The target was the crossover junction endodeoxyribonuclease RuvC from an unclassified Caldilineaceae bacterium, an enzyme of the family that cleaves Holliday junctions. Its site ran along an exposed strand, flanked by loops and by a helix rich in acidic residues.

Target sequence: MSLVLGIDPGIARLGYGLVRERPDRSLGFVDCGVITTPADWDLEERLQEVNSDIGGLLDEHRPEAVAMEQLTFGSNSPTAFAVGCVCGVVMSNAAGRGMKVSLYAPAQVKQQLTGTGRADKQQMQQMVRLTLGLDAVPRPDDAADGLAVALCHLYRQKFRTVVFQQAGNPAR

Starting minibinder, 63 residues: MIEDLDVDELIERLLERGIINYRMPSGSAAQPWASLSEPRIRADFTPEDEERLAVLERKLRAR

This is the structural model for those sequences.
Amino acid sequence: MSLVLGIDPGIARLGYGLVRERPDRSLGFVDCGVITTPADWDLEERLQEVNSDIGGLLDEHRPEAVAMEQLTFGSNSPTAFAVGCVCGVVMSNAAGRGMKVSLYAPAQVKQQLTGTGRADKQQMQQMVRLTLGLDAVPRPDDAADGLAVALCHLYRQKFRTVVFQQAGNPAR
Amino acid sequence: MIEDLDVDELIERLLERGIINYRMPSGSAAQPWASLSEPRIRADFTPEDEERLAVLERKLRAR
């Protein structure tokens, strides 16, 4: 039985989701939510708030792993810098607790959940709902995004051995 | 007018302000998880924010 924390990083809004893999390999919803900081605070104050909230989540749930969506490179905006700082805060908190962090590109998350790297938001949200057996799409959208990252991580771990065996047979 | 907003709209408006966190654990109704540190509470709340939060809390308790 394993518990994974999924993170959709952001400075104004950080989405998170917690998913458990049970002994029978079924996936269960545990928690999700959104951490926010005010836009008119200085960056270091916003990061301190994220540090406190992330630390609290990790201490409460003690997940085995943290999965986080990777920044899309090519942006030079002040927002991209701040989100990078948030990623550093998350990784530092996880490392301080002996937890491994795995990074996933946005297209990887979409591919793992829907079979296409070009899925739209509604398709992603419906797959989260269906996979976790929920009556409704989780909201806010940020929380559903956090769950999607956790699901991506769990799917990649489930199929890792099969993929390597198939990829290691070039004679075909 | 604020009283007429549904729970999802109230949550979204408050999240856009950066003044609450939101959390939905399994096995219970959604509960606002407010990270209302002393500086955030002191500096950031408007009377409209206070009314939105009060209305949200009332609607969640009524569920």
């Amino acid at each position: 039985m394993s518990l994974v924390l999924g993170i959709d990083p952001g400075i104004a809004r950080l989405g998170y989701g917690l998913v458990r893999e049970r002994p029978d390999r079924s996936l269960g919803f545990v928690d999700c939510g959104v951490i926010t900081t005010p836009a008119d605070w200085d960056l270091e104050e916003r990061l301190q708030e994220v540090n406190s909230d992330i630390g609290g989540l990790l201490d409460e749930h003690r997940p085995e792993a943290v999965a986080m969506e990777q920044l899309t490179f090519g942006s030079n905006s002040p927002t991209a810098f701040a989100v990078g700082c948030v990623c550093g805060v998350v990784m530092s908190n996880a490392a301080g607790r002996g937890m491994k962090v795995s990074l996933y590109a946005p297209a990887q998350v979409k591919q793992q959940l829907t079979g296409t790297g070009r899925a739209d938001k509604q398709q992603m949200q419906q797959m989260v709902r269906l996979t976790l057996g929920l009556d409704a799409v989780p909201r806010p959208d940020d929380a559903a995004d956090g769950l999607a990252v956790a699901l991506c991580h769990l799917y990649r771990q489930k199929f890792r051995t099969v993929v390597f065996q198939q990829a290691g047979n070039p004679a075909r | 007018m604020i009283e007429d907003l549904d729970v999802d709209e109230l949550i979204e408006r408050l999240l856009e302000r950066g003044i609450i966190n939101y959390r939905m654990p399994s096995g219970s109704a959604a509960q606002p998880w407010a990270s209302l540190s002393e500086p955030r509470i002191r500096a950031d709340f408007t009377p409209e924010d206070e009314e939105r939060l009060a209305v949200l809390e009332r609607k969640l308790r009524a569920r």

All structures and effects on binding were computed by a predictive model, and none was measured.

At the start, the binder's first strand and adjoining loops made backbone hydrogen bonds from I20, Y22, M24 and S26 to target T36, V34, C32 and V30, respectively. Its first helix lay against target R13, R139 and P140, and its second reached target E49. Each candidate was made by swapping residues in the template, meaning the best design so far, and was compared with it. Swaps always refer to binder positions.

The first candidate combined E12A and P25V, and predicted binding was greatly reduced. Binder E12, in the first helix, had formed a salt bridge with target R13, whereas P25 only grazed target F29, V30 and D31. The candidate could not be placed reliably. Losing the charge pair was a plausible cause, though the swaps were not separated.

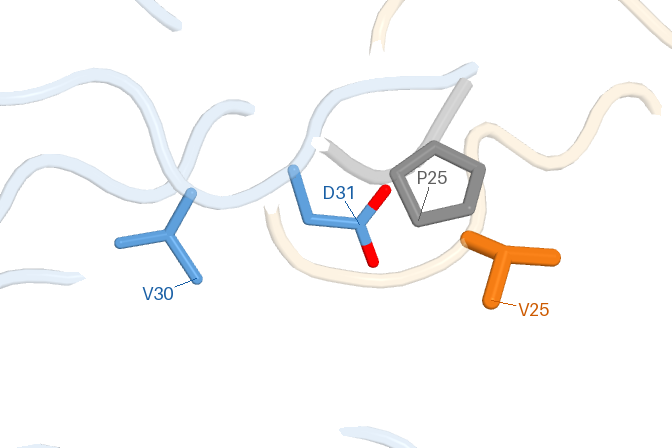
P25V overlaid on the template's pose near target V30 and D31, with the old side chain gray, the new one orange and target residues blue. Dashes in these pictures mark polar contacts in a single prediction; some don't hold up in repeat predictions, and the text doesn't count them.

With I20Y and N21Q, predicted affinity fell sharply. Binder I20 had bonded through its backbone to target T36, while N21 rested on target I35 and hydrogen-bonded to D53 and the T36 backbone. No dependable pose emerged. Glutamine may have overshot those partners, or tyrosine may have crowded the loop.

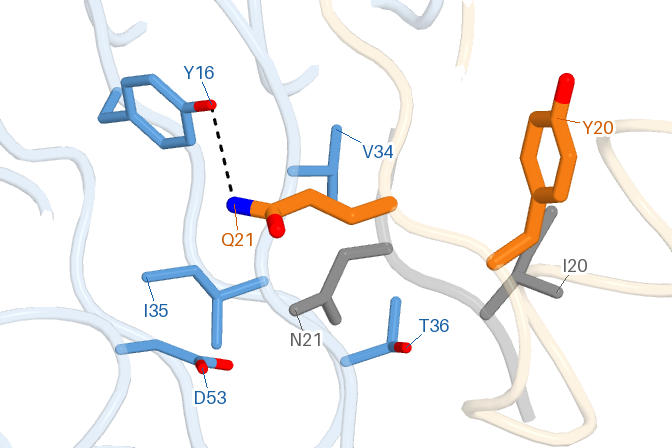
N21Q and I20Y with target Y16, V34, I35, T36 and D53.

D44Y alone strongly reduced predicted binding. The aspartate, in the binder's second helix, had sat near the like charge of target D40, so removing it might have seemed helpful. That contact did not explain the loss, and the tyrosine's placement was uncertain.

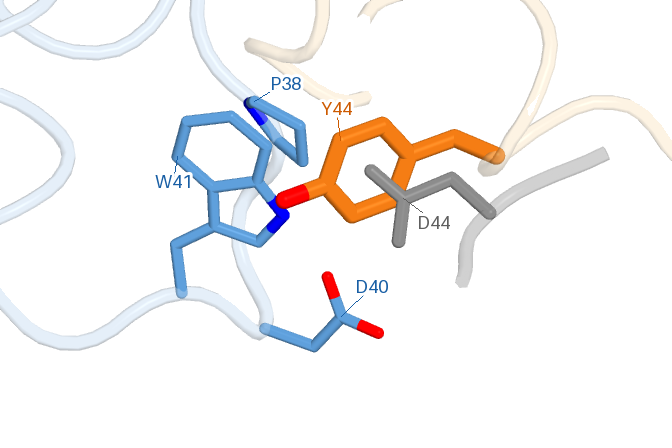
D44Y overlaid on the template's pose near target P38, D40 and W41.

After M24P, predicted affinity fell. The methionine had nestled against target F29, C32 and P138, pairing its backbone with that of C32. Proline lacks an amide hydrogen and fits strands poorly, so it probably disturbed the pairing, although there was no reliable pose to show this.

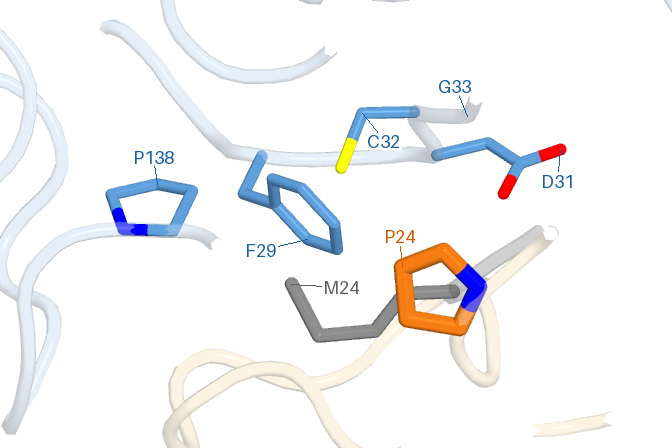
M24P with target F29, D31, C32, G33 and P138.

Pairing P39L with R40Y reduced predicted binding by a wide margin. In the binder's second helix, P39 had no lasting partner, but R40 formed a salt bridge with target E49 and a hydrogen bond to the T36 backbone. The new complex was poorly defined, with the missing positive charge a reasonable suspect.

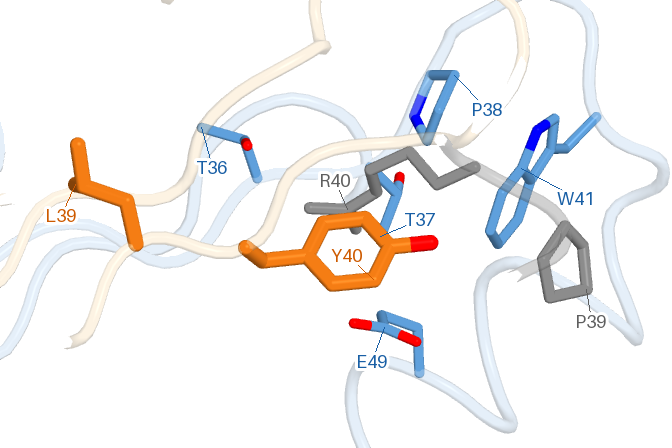
R40Y and P39L overlaid on the template's pose near target T36, P38, W41 and E49.

Predicted affinity fell with D8Q and L15M, both in the first helix. Glutamine gave up the aspartate's salt bridge to target R139 and hardly reached that residue. Methionine kept the leucine's contacts with target V34, T36 and P140 but lost R13. Either change could have loosened the helix's hold.

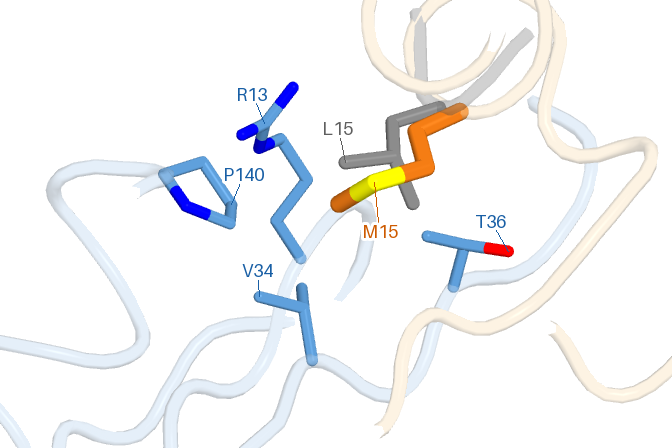
L15M with target R13, V34, T36 and P140.

P25I together with R40Y reduced predicted binding. A lightly engaged strand proline was replaced, the arginine's salt bridge to target E49 was again removed, and no trustworthy pose resulted. Both candidates containing R40Y had now lost ground, which suggested a role for the arginine without isolating it.

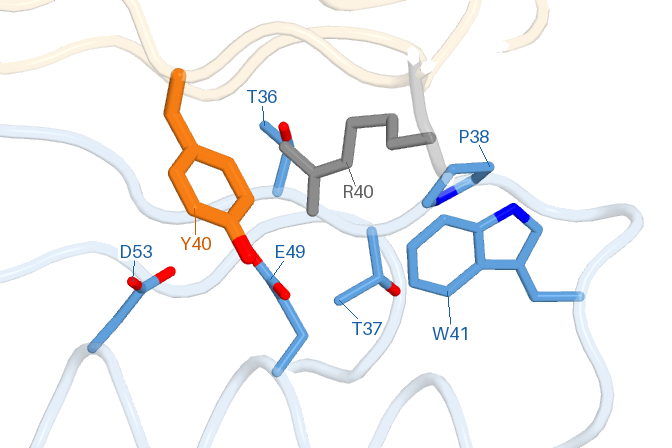
R40Y overlaid on the template's pose near target T36, W41, E49 and D53.

When S35R was combined with D44Y, predicted binding improved. The loop serine had scarcely reached target E49 and D53, whereas arginine formed salt bridges with them and hydrogen-bonded to the T36 backbone. Binder Y44 replaced a like-charge encounter with a hydrogen bond to target D40 and lay against P38 and D40. Binder I41 also settled onto target P38 and W41, although binder E38 came near the like-charged target E49. Since D44Y alone had fared badly, the arginine appeared to provide an anchor that let the tyrosine fit. This candidate became the template.

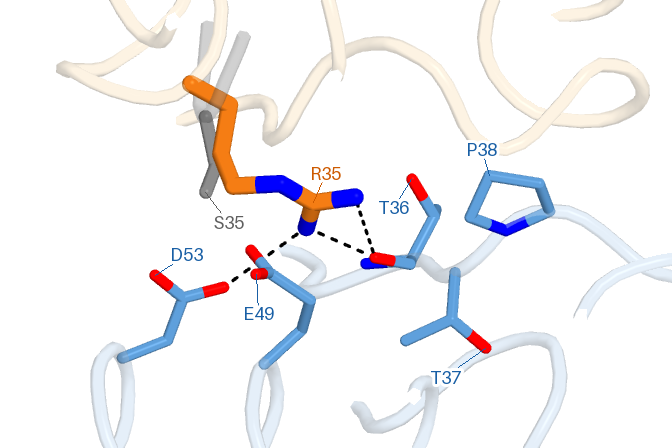
S35R with target T36, T37, P38, E49 and D53.

With E16A and I41M, predicted affinity rose. Binder position 16 stayed at the fringe of target R13, and methionine covered target P38 and W41 as isoleucine had. A flexible side chain might have fitted those rings better, but the contacts did not explain the gain. Both swaps were carried forward.

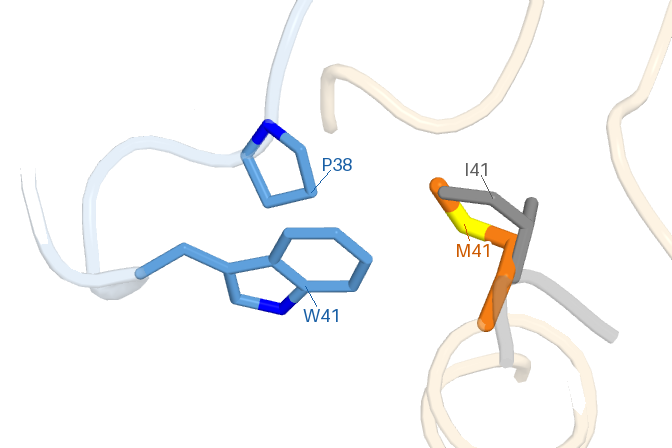
I41M with target P38 and W41.

E12N and R35G brought a steep fall in predicted affinity. They removed salt bridges on opposite flanks of the paired strand, from binder E12 to target R13 and from binder R35 to target E49 and D53. The candidate had no well-defined placement, plausibly because neither neutral replacement could supply that attraction.

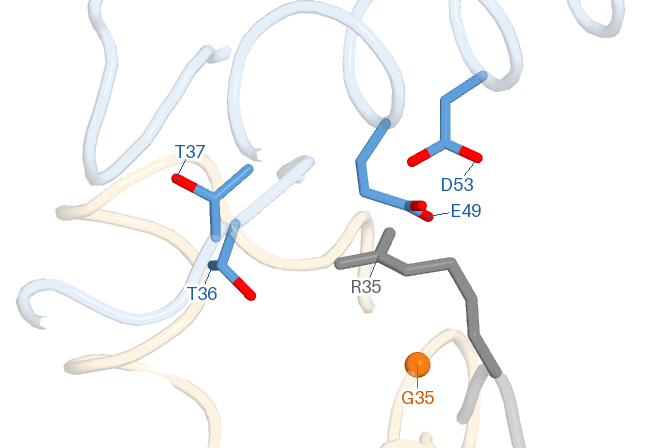
R35G overlaid on the template's pose near target T36, T37, E49 and D53.

For L15K with N21L, predicted binding was greatly reduced. Binder L15 had sat among target R13, V34, T36 and P140, where lysine would bring a charge onto a largely nonpolar patch beside an arginine. Leucine at binder position 21 could not reproduce the hydrogen bonds to target T36 and D53. Either mismatch might have mattered, but the pose was too uncertain to tell.

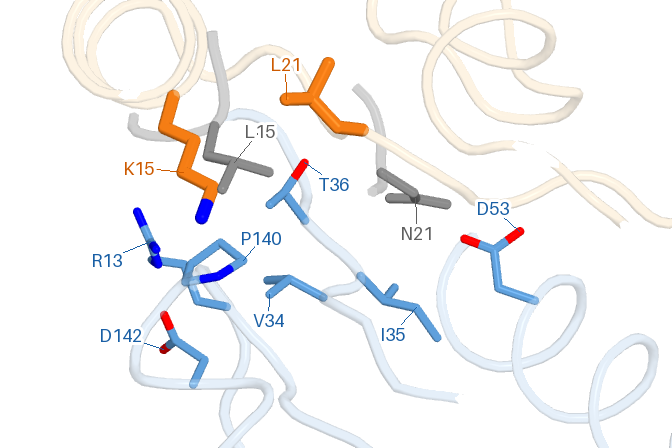
L15K and N21L overlaid on the template's pose near target R13, V34, I35, T36, D53 and P140.

The candidate carrying I11L and E38A showed reduced predicted binding. Locally it looked attractive, since leucine leaned more fully on target P140 and alanine removed a like charge near target E49. Elsewhere, binder M24 gained contact with target F29 and P138, but binder S26 lost its packing on target F29 and V30, as did binder W33 on target D53. This rearrangement may have outweighed the local gains.

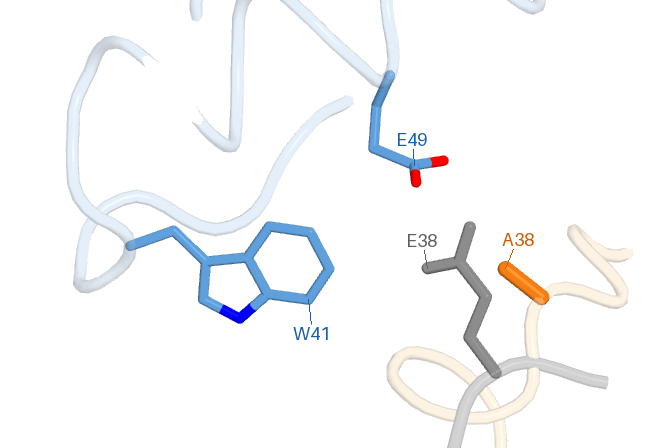
E38A with target W41 and E49.

W33N, in the second strand, improved predicted binding. Tryptophan had lain against target D53, while asparagine had no persistent partner. The backbone of binder G18 gained a hydrogen bond to target T36, and binder R35 lost its packing against target E49 while keeping the salt bridge. Removing a bulky ring from an acidic surface may have let the binder seat better. The swap joined the template.

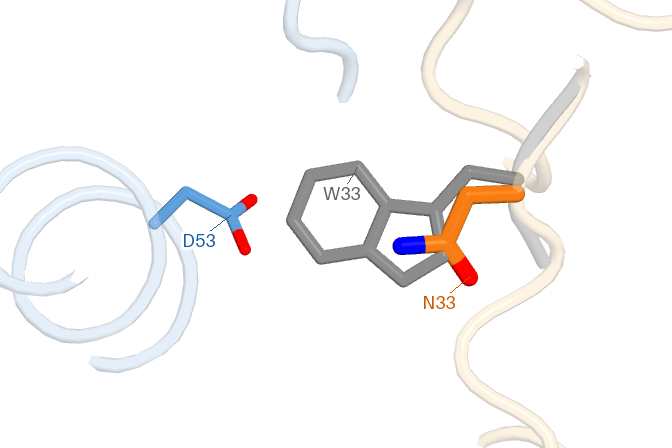
W33N with target D53.

L5I plus P25R left predicted binding essentially unchanged. Binder position 5 had no steady contact before or after. Arginine went beyond the proline's glancing contacts to lie on target D31 and form a salt bridge with E60, and binder R23 gained a hydrogen bond to target H61. These additions brought no net benefit, and the template was kept.

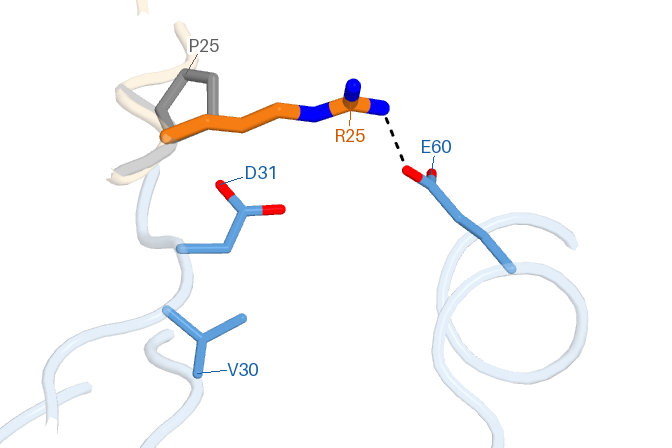
P25R with target V30, D31 and E60.

Predicted affinity fell heavily with I20T and R23A. Binder R23 had formed salt bridges with target D31 and E60, which alanine could not do. Binder I20 had bonded to target T36 through its backbone, which threonine could in principle preserve. The lost charge therefore seemed the likelier cause, though no secure pose was found.

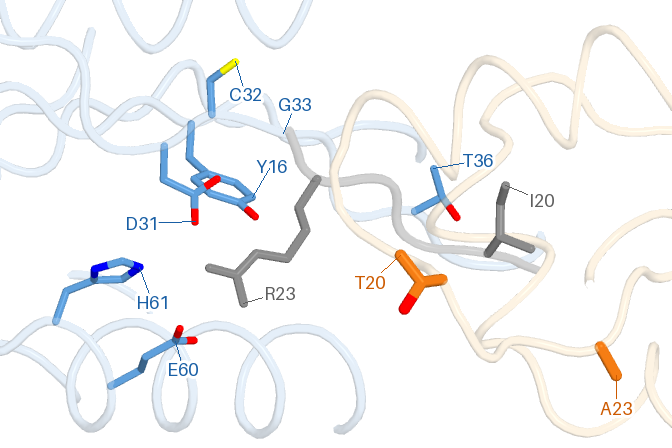
R23A and I20T overlaid on the template's pose near target D31, T36, E60 and H61.

Swapping in R23Y and R40A greatly reduced predicted binding. In this template, binder R40 lay against target W41 and E45 and formed a salt bridge with the latter, while binder R23 paired with target D31 and E60. The candidate could not be positioned with confidence, consistent with a need for positive charge opposite these acids.

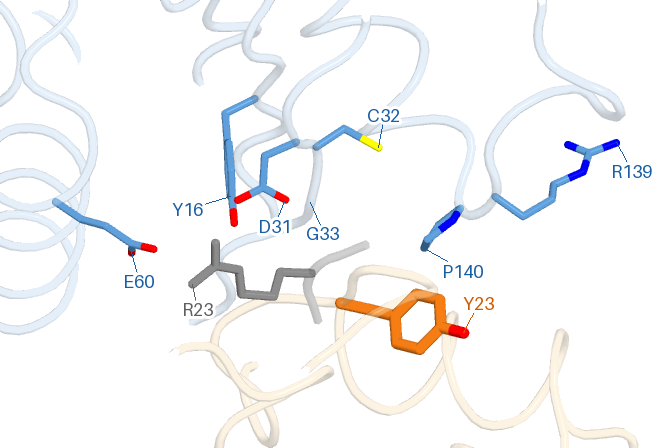
R23Y overlaid on the template's pose near target Y16, D31, C32 and E60.

With I19N and P25N, predicted affinity fell a long way. Both positions remained marginal, the first near target T36 and the second near target F29 and D31. Binder D8 engaged target R139 and binder I11 met target P140, while binder M24 and R40 lost packing on target R139 and E45, respectively. These shifts did not clearly explain so large a loss, and the swaps may instead have unsettled the binder's fold.

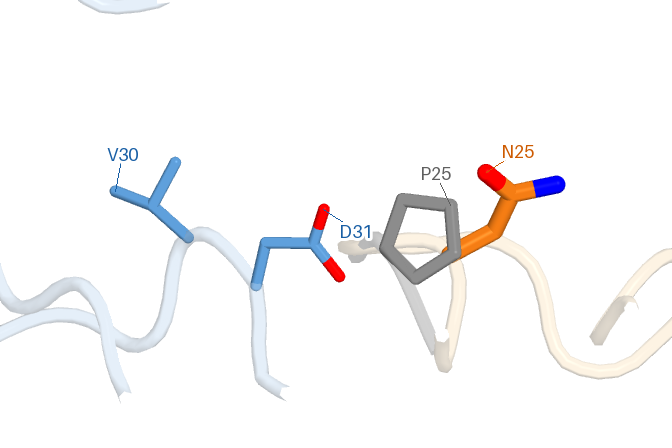
P25N with target V30 and D31.

Y22F and R40E together strongly reduced predicted binding. Binder Y22 had paired its backbone with target V34 and rested on P140, roles that phenylalanine could probably fill. Glutamate reversed the charge facing target E45, making repulsion the more natural explanation, but the swaps were not separated and the pose was unreliable.

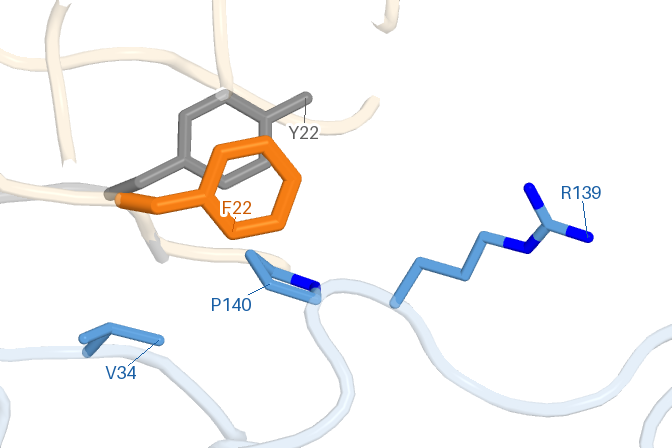
Y22F with target V34, R139 and P140.

On its own, L5I caused a large fall in predicted affinity. This loop leucine had no stable target contact and the candidate had no dependable pose, so the contacts offered no explanation. The same swap had been neutral alongside P25R, suggesting that the arginine had offset its cost.

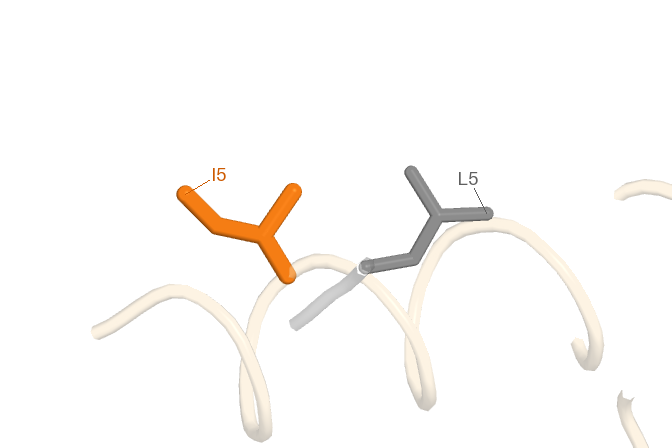
L5I overlaid on the template's pose, with no target residue close enough to be drawn.

The best design overall was the template established by W33N, which also carried E16A, S35R, I41M and D44Y. Its predicted binding was greatly improved over the start, and its interface was modelled with confidence.

Final sequence: MIEDLDVDELIERLLARGIINYRMPSGSAAQPNARLSEPRMRAYFTPEDEERLAVLERKLRAR

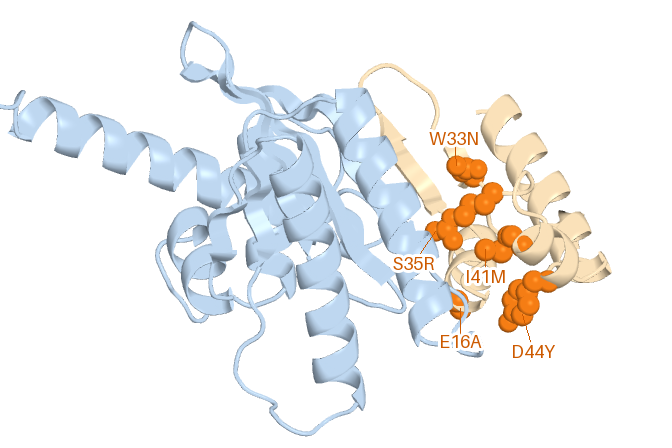
The whole final complex, with the target pale blue, the binder pale orange and the side chains that differ from the start as orange spheres.

Taken together, the predictions favored a binder that paired its backbone with the target stretch from V30 to T36. Along that pairing, the best design kept a short polar N21 for target T36 and D53, an aromatic Y22 on target P140 and a nonpolar M24 on target C32. Binder L15 covered the patch around target V34 and P140, while the flexible, nonpolar M41 and aromatic Y44 covered target P38 and W41, with Y44 favored only in the company of binder R35.

Around this core, the predictions favored complementary charges: binder R23 opposite target D31 and E60, R35 opposite target E49 and D53, R40 opposite target E45, and E12 opposite target R13. At binder position 33, asparagine was preferred to tryptophan. The changes to avoid, mostly inferred from paired swaps, were removing or reversing those charges, putting proline at binder position 24, placing a charge at 15 and altering the asparagine at 21. Even away from the interface, a conservative swap such as L5I could carry a large predicted cost.